Designing a minibinder for a Francisellaceae DUF4280 protein

The surface covered by this binder consists mostly of loops, rich in proline, methionine, isoleucine and valine. It belongs to a DUF4280 domain-containing protein from Francisellaceae, and the sequence shown may be a single domain of it.

Target sequence: MSNFVVNNALLKCSFGTTPTPLTILPKGSLVKGQSQLAATINDHIPMVNIKPFGMCNSPSNPAGMGKPIVPTPCPCVPIIPSPWTPPATKTKVNGQPALLKNAICMCVWGGQISINTPGQMIITAK

Starting binder, 65 residues: DDDSDYVVLAERYVEVVEGGTTFTFRVEARRKADGTYSLVIQLLDNGSPPVPVDVSKSDIERFMQ

Here is the predicted structure of the unmutated complex.
């Protein structure tokens, strides 16, 4: 059981300096929780669903490459090739597994992206 | 540099302000010759490489809104 995630959920990256809101845009039928569009595990597209987390402390981020001091913070360049995991097992939104608060996804530069607040606190799912 | 044949569907510049500094991203939506779609994301301020991300048609449509 975990909270159902909706638009404007607050995300955090383990290498990011600033939390950023999750953006859910209309797709097919409008499925909402507490008047906000419902999220699915496929809502991980950079610059659409997930925007930069401010600066990035990852030594693997190429925005810092070629600099003599590798751990210098560099701009977050969010690249997230895989969906959020684990998926909801019994709840779908427009045919896709729902996104729950316990899910994470990974940035290619090694950052773990997690959900600090799910955007609503009433609805739970499995 | 992976695909030479594609159609550019849209190009957006996204500015992010952090600590009083503005960072500019170029985001290019592409339809590739094999019929799939990508976003190509590049931070412009420091010579960073462009990085492609495979996306669905519906993601492209939402990006272009």
């Amino acid at each position: 059981m975990s909270n159902f995630v909706v638009n404007n959920a607050l995300l955090k990256c383990s290498f990011g300096t600033t939390p950023t809101p999750l953006t859910i845009l209309p797709k097919g039928s409008l499925v909402k929780g507490q008047s906000q569009l419902a999220a699915t595990i496929n809502d991980h597209i950079p610059m659409v669903n997930i925007k930069p987390f401010g600066m990035c402390n990852s030594p693997s981020n190429p925005a810092g490459m070629g600099k003599p001091i590798v751990p210098t913070p560099c701009p977050c360049v969010p690249i997230i090739p895989s969906p959020w995991t684990p998926p909801a097992t019994k709840t779908k939104v427009n045919g896709q597994p729902a996104l729950l608060k316990n899910a994470i996804c990974m940035c290619v530069w090694g950052g773990q992206i997690s959900i600090n607040t799910p955007g609503q606190m009433i609805i739970t799912a499995k | 540099d992976d695909d030479s044949d594609y159609v550019v569907l849209a190009e957006r510049y996204v500015e992010v302000v952090e600590g009083g500094t503005t960072f500019t991203f170029r985001v290019e939506a592409r339809r590739k010759a094999d019929g799939t779609y990508s976003l190509v994301i590049q931070l412009l301020d420091n010579g960073s490489p462009p990085v492609p991300v495979d996306v669905s048609k519906s993601d492209i449509e939402r990006f272009m809104q």

Nothing here was measured experimentally; all structures and binding effects are computed predictions. Each design makes replacements in the incumbent, the best binder so far, and is compared with it.

1. Is the F25L, V27P, P49D variant a gain or a loss for binding? Prediction: Seemingly a large loss. In the starting binder, Phe25 and Val27 on strand 2 share target Met47, while loop residue Pro49 meets target Pro62. The variant cannot be placed reliably. Proline may disrupt the strand, though its effect cannot be separated from the others.

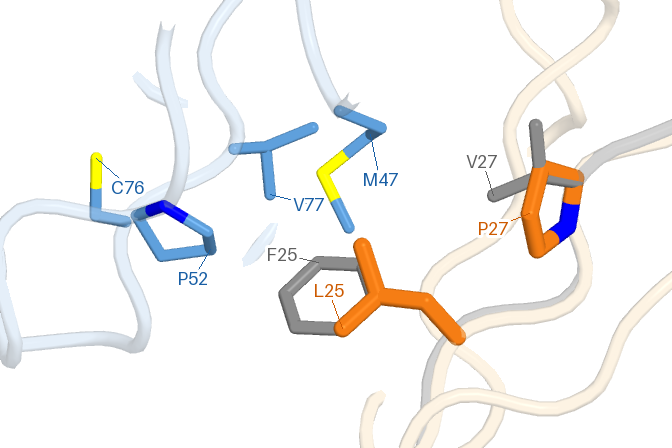
F25L and V27P, overlaid on the earlier pose, with old side chains gray, new ones orange, and target Met47, Pro52, Cys76 and Val77 blue. Each close-up shows one of several predicted models, with close polar atoms joined by dashes; the text counts only contacts that most of the models share.

2. Should F23L with L43M be labelled gain, loss or neutral for binding? Prediction: Loss, by a wide margin. Binder Phe23 and Leu43, on strands 2 and 3, both rest on target Pro75 and also reach target Met55 and Val77, respectively. No dependable complex emerges with the replacements, suggesting that hydrophobic character alone is not enough.

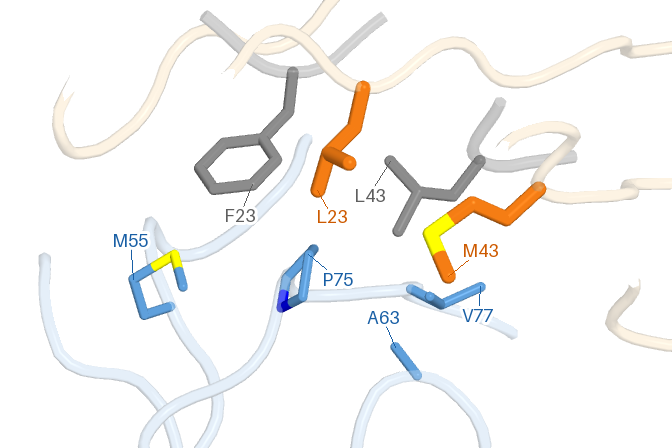
F23L and L43M beside target Met55, Ala63, Pro75 and Val77.

3. After K32R and M64K, does the binder attach better than before? Prediction: Yes, it attaches better. Neither binder position, on strand 2 and the helix respectively, touches the target consistently before or after, so contacts do not explain the gain. Both replacements are carried forward.

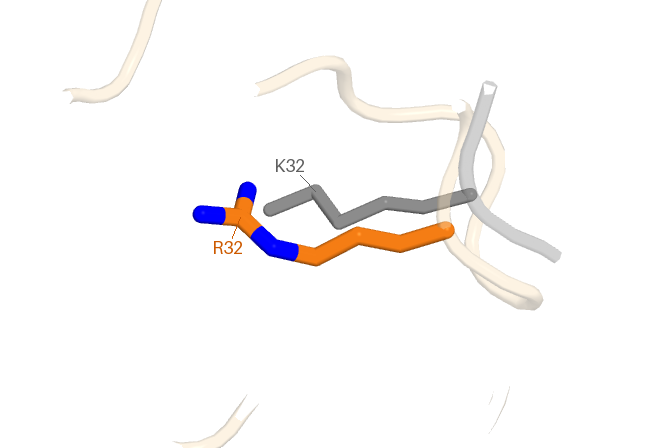
K32R, with no target residue near enough to be drawn.

4. Would you expect F25L with D59S to destabilise the complex? Prediction: Yes, it is likely much destabilised. Binder Phe25 spans target Met47, Pro52 and Val77, and helix residue Asp59 lies against target Ile45. The variant has no convincing placement. Leucine may cover too little of the ring's patch, but neither design containing F25L tests it alone.

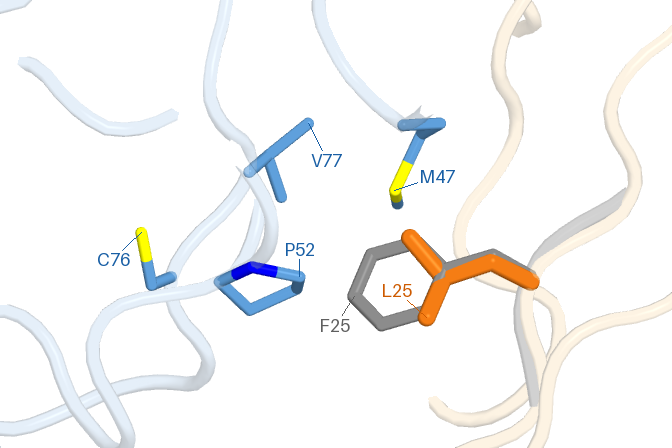
F25L, overlaid on the earlier pose, near target Met47, Pro52, Cys76 and Val77.

5. Can E15D with V53N be regarded as beneficial for engaging the target? Prediction: Yes, highly beneficial. On strand 4, binder Asn53 keeps valine's contacts with target Pro46 and Ile79 and adds a hydrogen bond to the backbone of target Ile80. Binder Phe25 also picks up target Cys76, while position 15 makes no lasting contact in either form. An amide can pair with exposed loop backbone as valine cannot, a plausible explanation, although V53N is not tested alone. Both replacements join the incumbent.

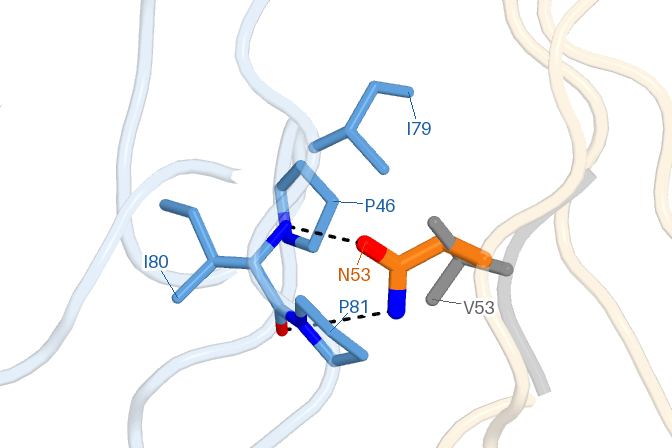
V53N beside target Pro46, Ile79, Ile80 and Pro81.

6. Do E18K, V51N and D59R sacrifice binding strength? Prediction: Yes, much of the computed strength is sacrificed. In the incumbent, Glu18 lies against target Gly54 and Met55, Val51 against target Ile79 and Trp109, and Asp59 against target Ile45. The variant's position is uncertain. Either charge reversal could contribute, as could putting an amide in a hydrophobic patch.

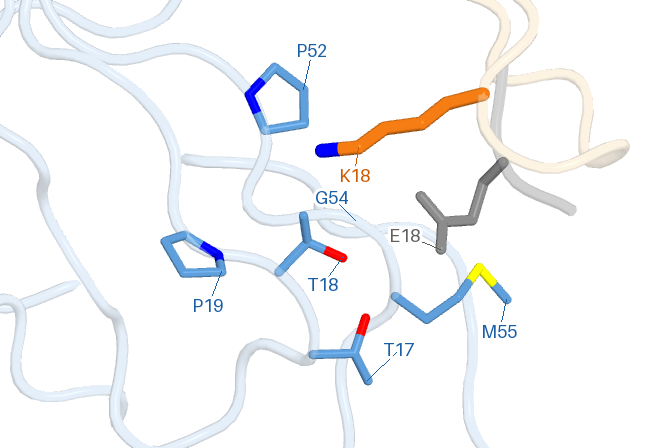
E18K, overlaid on the earlier pose, near target Thr18, Pro52, Gly54 and Met55.

7. Is E18H with N53E a gain or a loss for binding? Prediction: Seemingly a heavy loss. The binder docks differently: His18 now meets target Pro81 and Val108, while Glu53 meets target Pro52 and Gly54, hydrogen bonding to the latter's backbone. The bond to target Ile80 is gone, and a new one elsewhere need not make up for a rearranged interface.

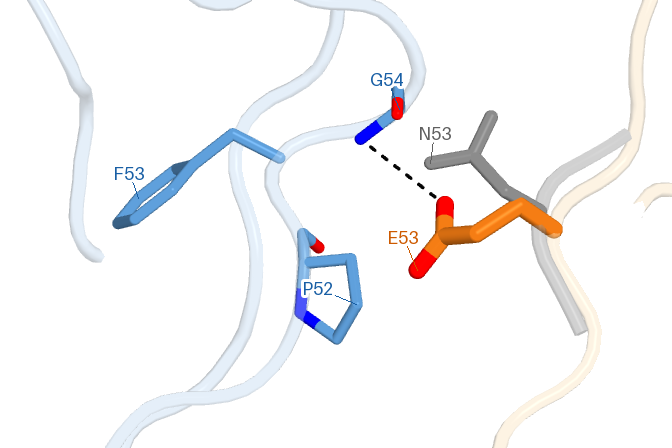
N53E near target Pro52, Phe53 and Gly54, with the old binder overlaid on the new pose.

8. For binding, is V27A with L43T a gain, a loss or neutral? Prediction: A large loss. The incumbent's Val27 touches target Met47, and its Leu43 touches target Pro75. No trustworthy arrangement is found for the variant. Both side chains shrink, which may leave gaps over these nonpolar residues.

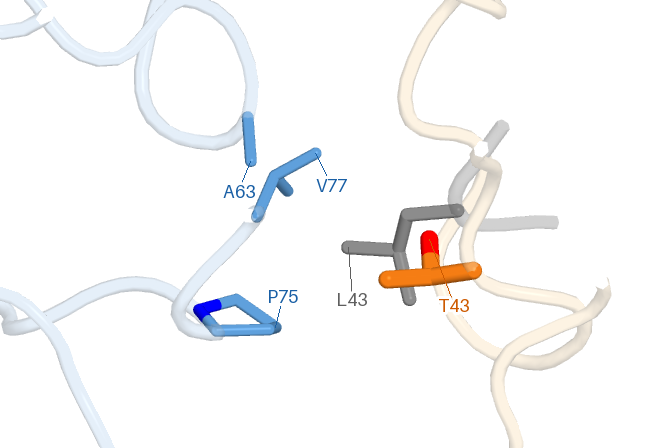
L43T beside target Ala63, Pro75 and Val77.

9. Does the binder attach better after V14A, P52K and N53H? Prediction: No, it attaches far less well. Beforehand, binder Val14 has no persistent contact, binder Pro52 only grazes target Ile79, and binder Asn53 bonds to target Ile80. The new complex is too uncertain to show which replacement matters.

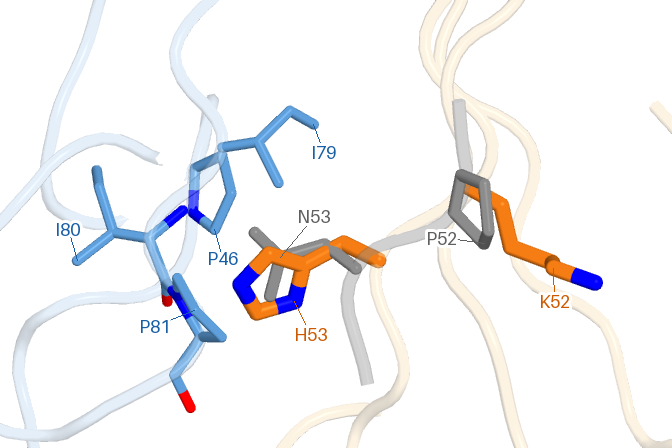
P52K and N53H near target Pro46, Ile79, Ile80 and Pro81.

10. Would you expect L43G with N53Y to destabilise the complex? Prediction: Yes, probably severely. Glycine removes the binder side chain that covers target Pro75 and tends to weaken strands, while tyrosine puts a bulky ring in place of the amide by target Ile80. Either might explain why no clear binding mode appears.

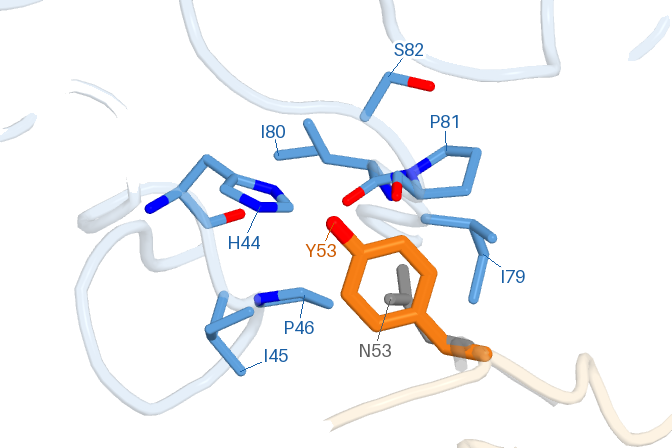
N53Y, overlaid on the earlier pose, near target His44, Pro46, Ile79 and Ile80.

11. Is S48D with D59V beneficial for engaging the target? Prediction: No, it is very detrimental. Binder loop residue Ser48 skims target Pro62 and Ala63, and binder Asp59 meets target Ile45. Valine might seem a natural partner for isoleucine, yet the variant cannot be positioned with confidence. Valine's poor fit in helices or the added loop charge may be responsible.

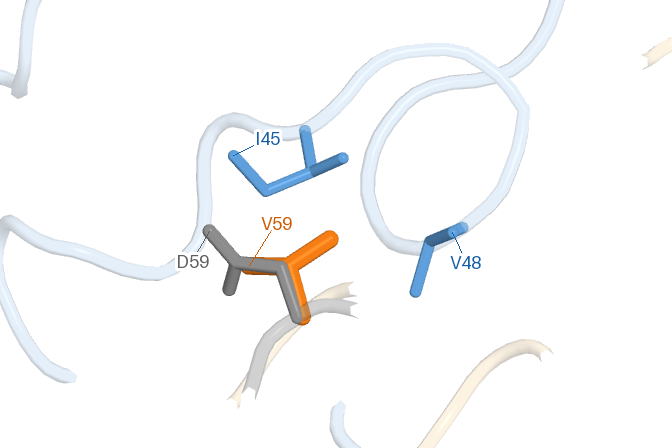
D59V, overlaid on the earlier pose, beside target Ile45 and Val48.

12. Do F23Y, V51W and R62Y sacrifice binding strength? Prediction: Yes, modelled strength falls sharply. The incumbent's Phe23 covers target Met55 and Pro75, its Val51 target Ile79 and Trp109, and its Arg62 target Leu25 and Lys27. Crowding by the new aromatic groups is conceivable, but there is no reliable structure to confirm it.

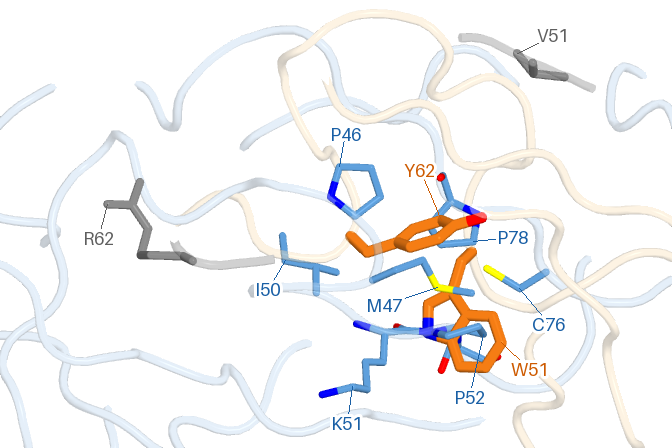
R62Y and V51W, overlaid on the earlier pose, with target Pro46, Met47, Pro52 and Pro78 among the residues drawn.

13. Do E18A, F23N and R62S amount to a gain or a loss for binding? Prediction: Seemingly a gain. Binder Ala18 still touches target Gly54 and Met55. Binder Asn23 keeps target Pro75 but gives up Met55, and binder Phe25 loses target Cys76. Binder Ser62 only brushes target Leu25, Lys27 and Val48, but arginine's positive charge no longer sits near that lysine. Relief of repulsion may outweigh the lost packing, though no replacement is isolated. All three are carried forward.

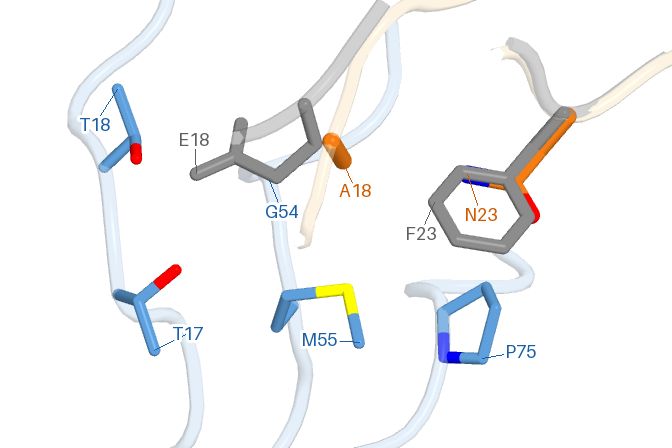
E18A and F23N near target Thr17, Thr18, Gly54, Met55 and Pro75.

14. Which binding label fits L43A, N53H and D59G: gain, loss or neutral? Prediction: Loss, and a large one. Binder His53 preserves the bond to target Ile80, but binder Ala43 no longer reaches target Val77, and Gly59 lets go of target Ile45. Other contacts reshuffle: binder Ala18 trades target Gly54 and Met55 for Thr18, and target Val77 passes from binder Phe25 to Ile41. The backbone bond apparently cannot carry the interface by itself.

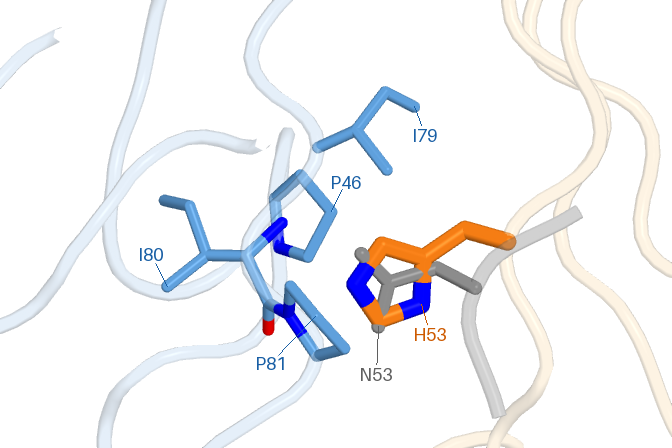
N53H beside target Pro46, Ile79, Ile80 and Pro81.

15. With D45F and S48E, does the binder attach better? Prediction: No, much less well. The incumbent's loop residue Asp45 forms a salt bridge with target Lys67, which phenylalanine cannot make. Glutamate at binder position 48, formerly a light contact with target Pro62 and Ala63, does not appear to compensate, and the docking is unresolved.

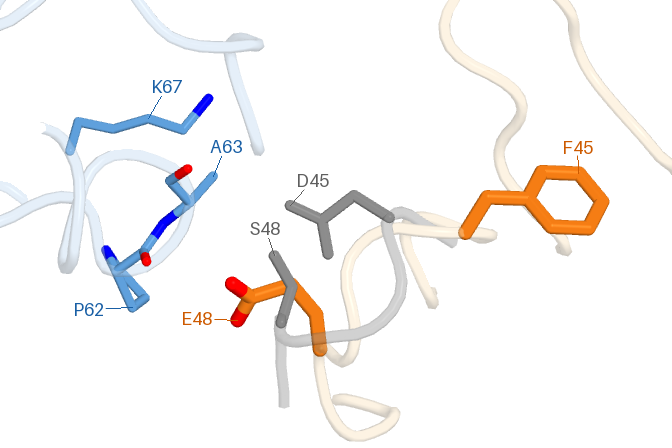
D45F and S48E near target Pro62, Ala63 and Lys67.

16. Would you expect N53Y with F63I to destabilise the complex? Prediction: Yes, it is likely destabilised. Binder Tyr53 retains the bond to target Ile80 and reaches target His44 and Ile45, but leaves Ile79. On the helix, Ile63 keeps target Val48 and adds Leu25. The binder shifts, with its Ala18 moving from target Gly54 and Met55 to Pro75, which binder Asn23 loses. The extra local contacts may come at the expense of overall fit.

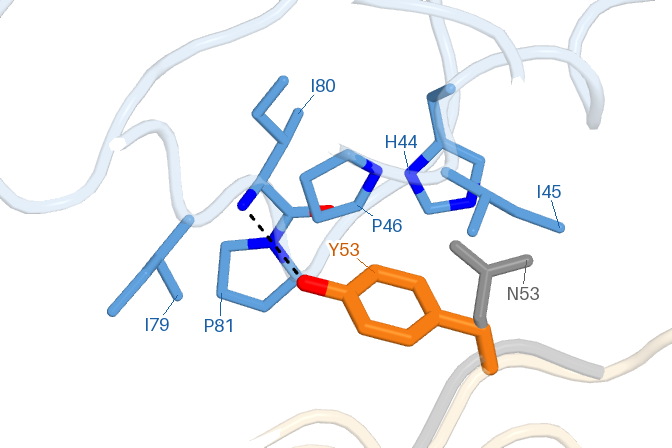
N53Y near target His44, Ile45, Pro46 and Ile80, with the old binder overlaid on the new pose.

17. Can V16Y, F25M and Q65F be regarded as beneficial for engagement? Prediction: No, they are strongly detrimental. Binder Val16 and Phe25 share target Pro52, while terminal Gln65 scarcely reaches target Leu25 and Pro26. No credible placement results. Enlarging one partner of Pro52 and making the other flexible may spoil their joint fit.

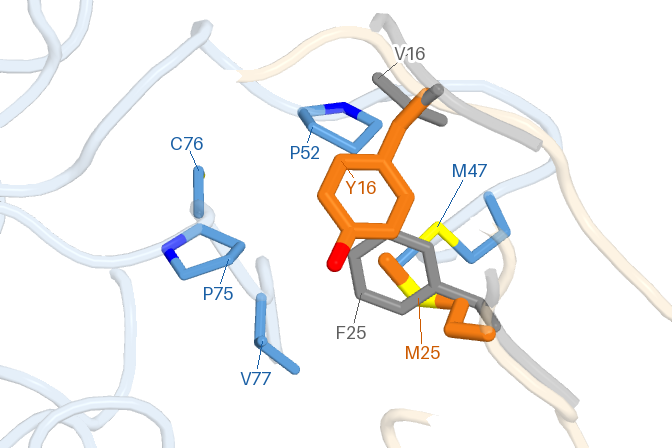
V16Y and F25M near target Met47, Pro52, Pro75 and Val77.

18. Does A18M with I41E sacrifice binding strength? Prediction: Yes, expected strength drops greatly. Binder Ala18 sits against target Gly54 and Met55, and Ile41 on strand 3 nestles among target Pro46, Met47 and Ile79. The variant finds no well-defined position. Burying a charge in that nonpolar cluster is a likely cost, though methionine's bulk may also matter.

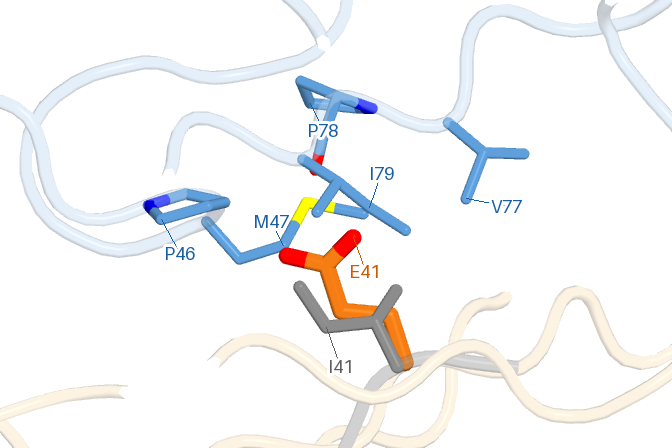
I41E beside target Pro46, Met47, Val77, Pro78 and Ile79.

The best overall is design 13, predicted to bind far better than the start, with a confidently modelled interface. It carries E15D, E18A, F23N, K32R, V53N, R62S and M64K.

Final binder: DDDSDYVVLAERYVDVVAGGTTNTFRVEARRRADGTYSLVIQLLDNGSPPVPNDVSKSDIESFKQ

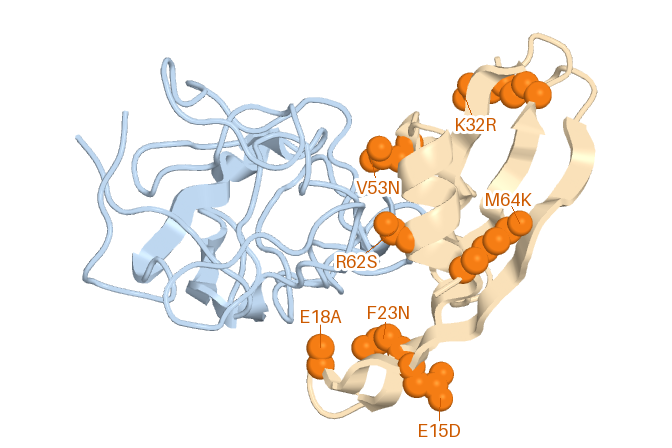
The final complex, with the target pale blue, the binder pale orange and side chains that differ from the start as orange spheres.

The predictions favor a hydrophobic sheet face laid across the target's loops. At its centre, the binder's aromatic Phe25 and aliphatic Val14, Val16, Val27, Ile41, Leu43 and Val51 cover target Pro46, Met47, Pro52, Pro75, Val77 and Ile79. To one side, binder Val55 and Asp59 meet target Ile45, and binder Phe63 meets target Val48.

Around this core, they favor a compact amide at binder position 53 for the backbone of target Ile80, an acid at 45 for target Lys67, and small, uncharged residues at 18 and 62, the latter near target Lys27. They disfavor designs that shrink or charge the core, put proline or glycine into the contacting strands, or add bulky rings to the interface. Every design altering binder Phe25, Leu43 or Asp59 fares far worse, but replacements always come in groups, so each single-position preference remains an inference.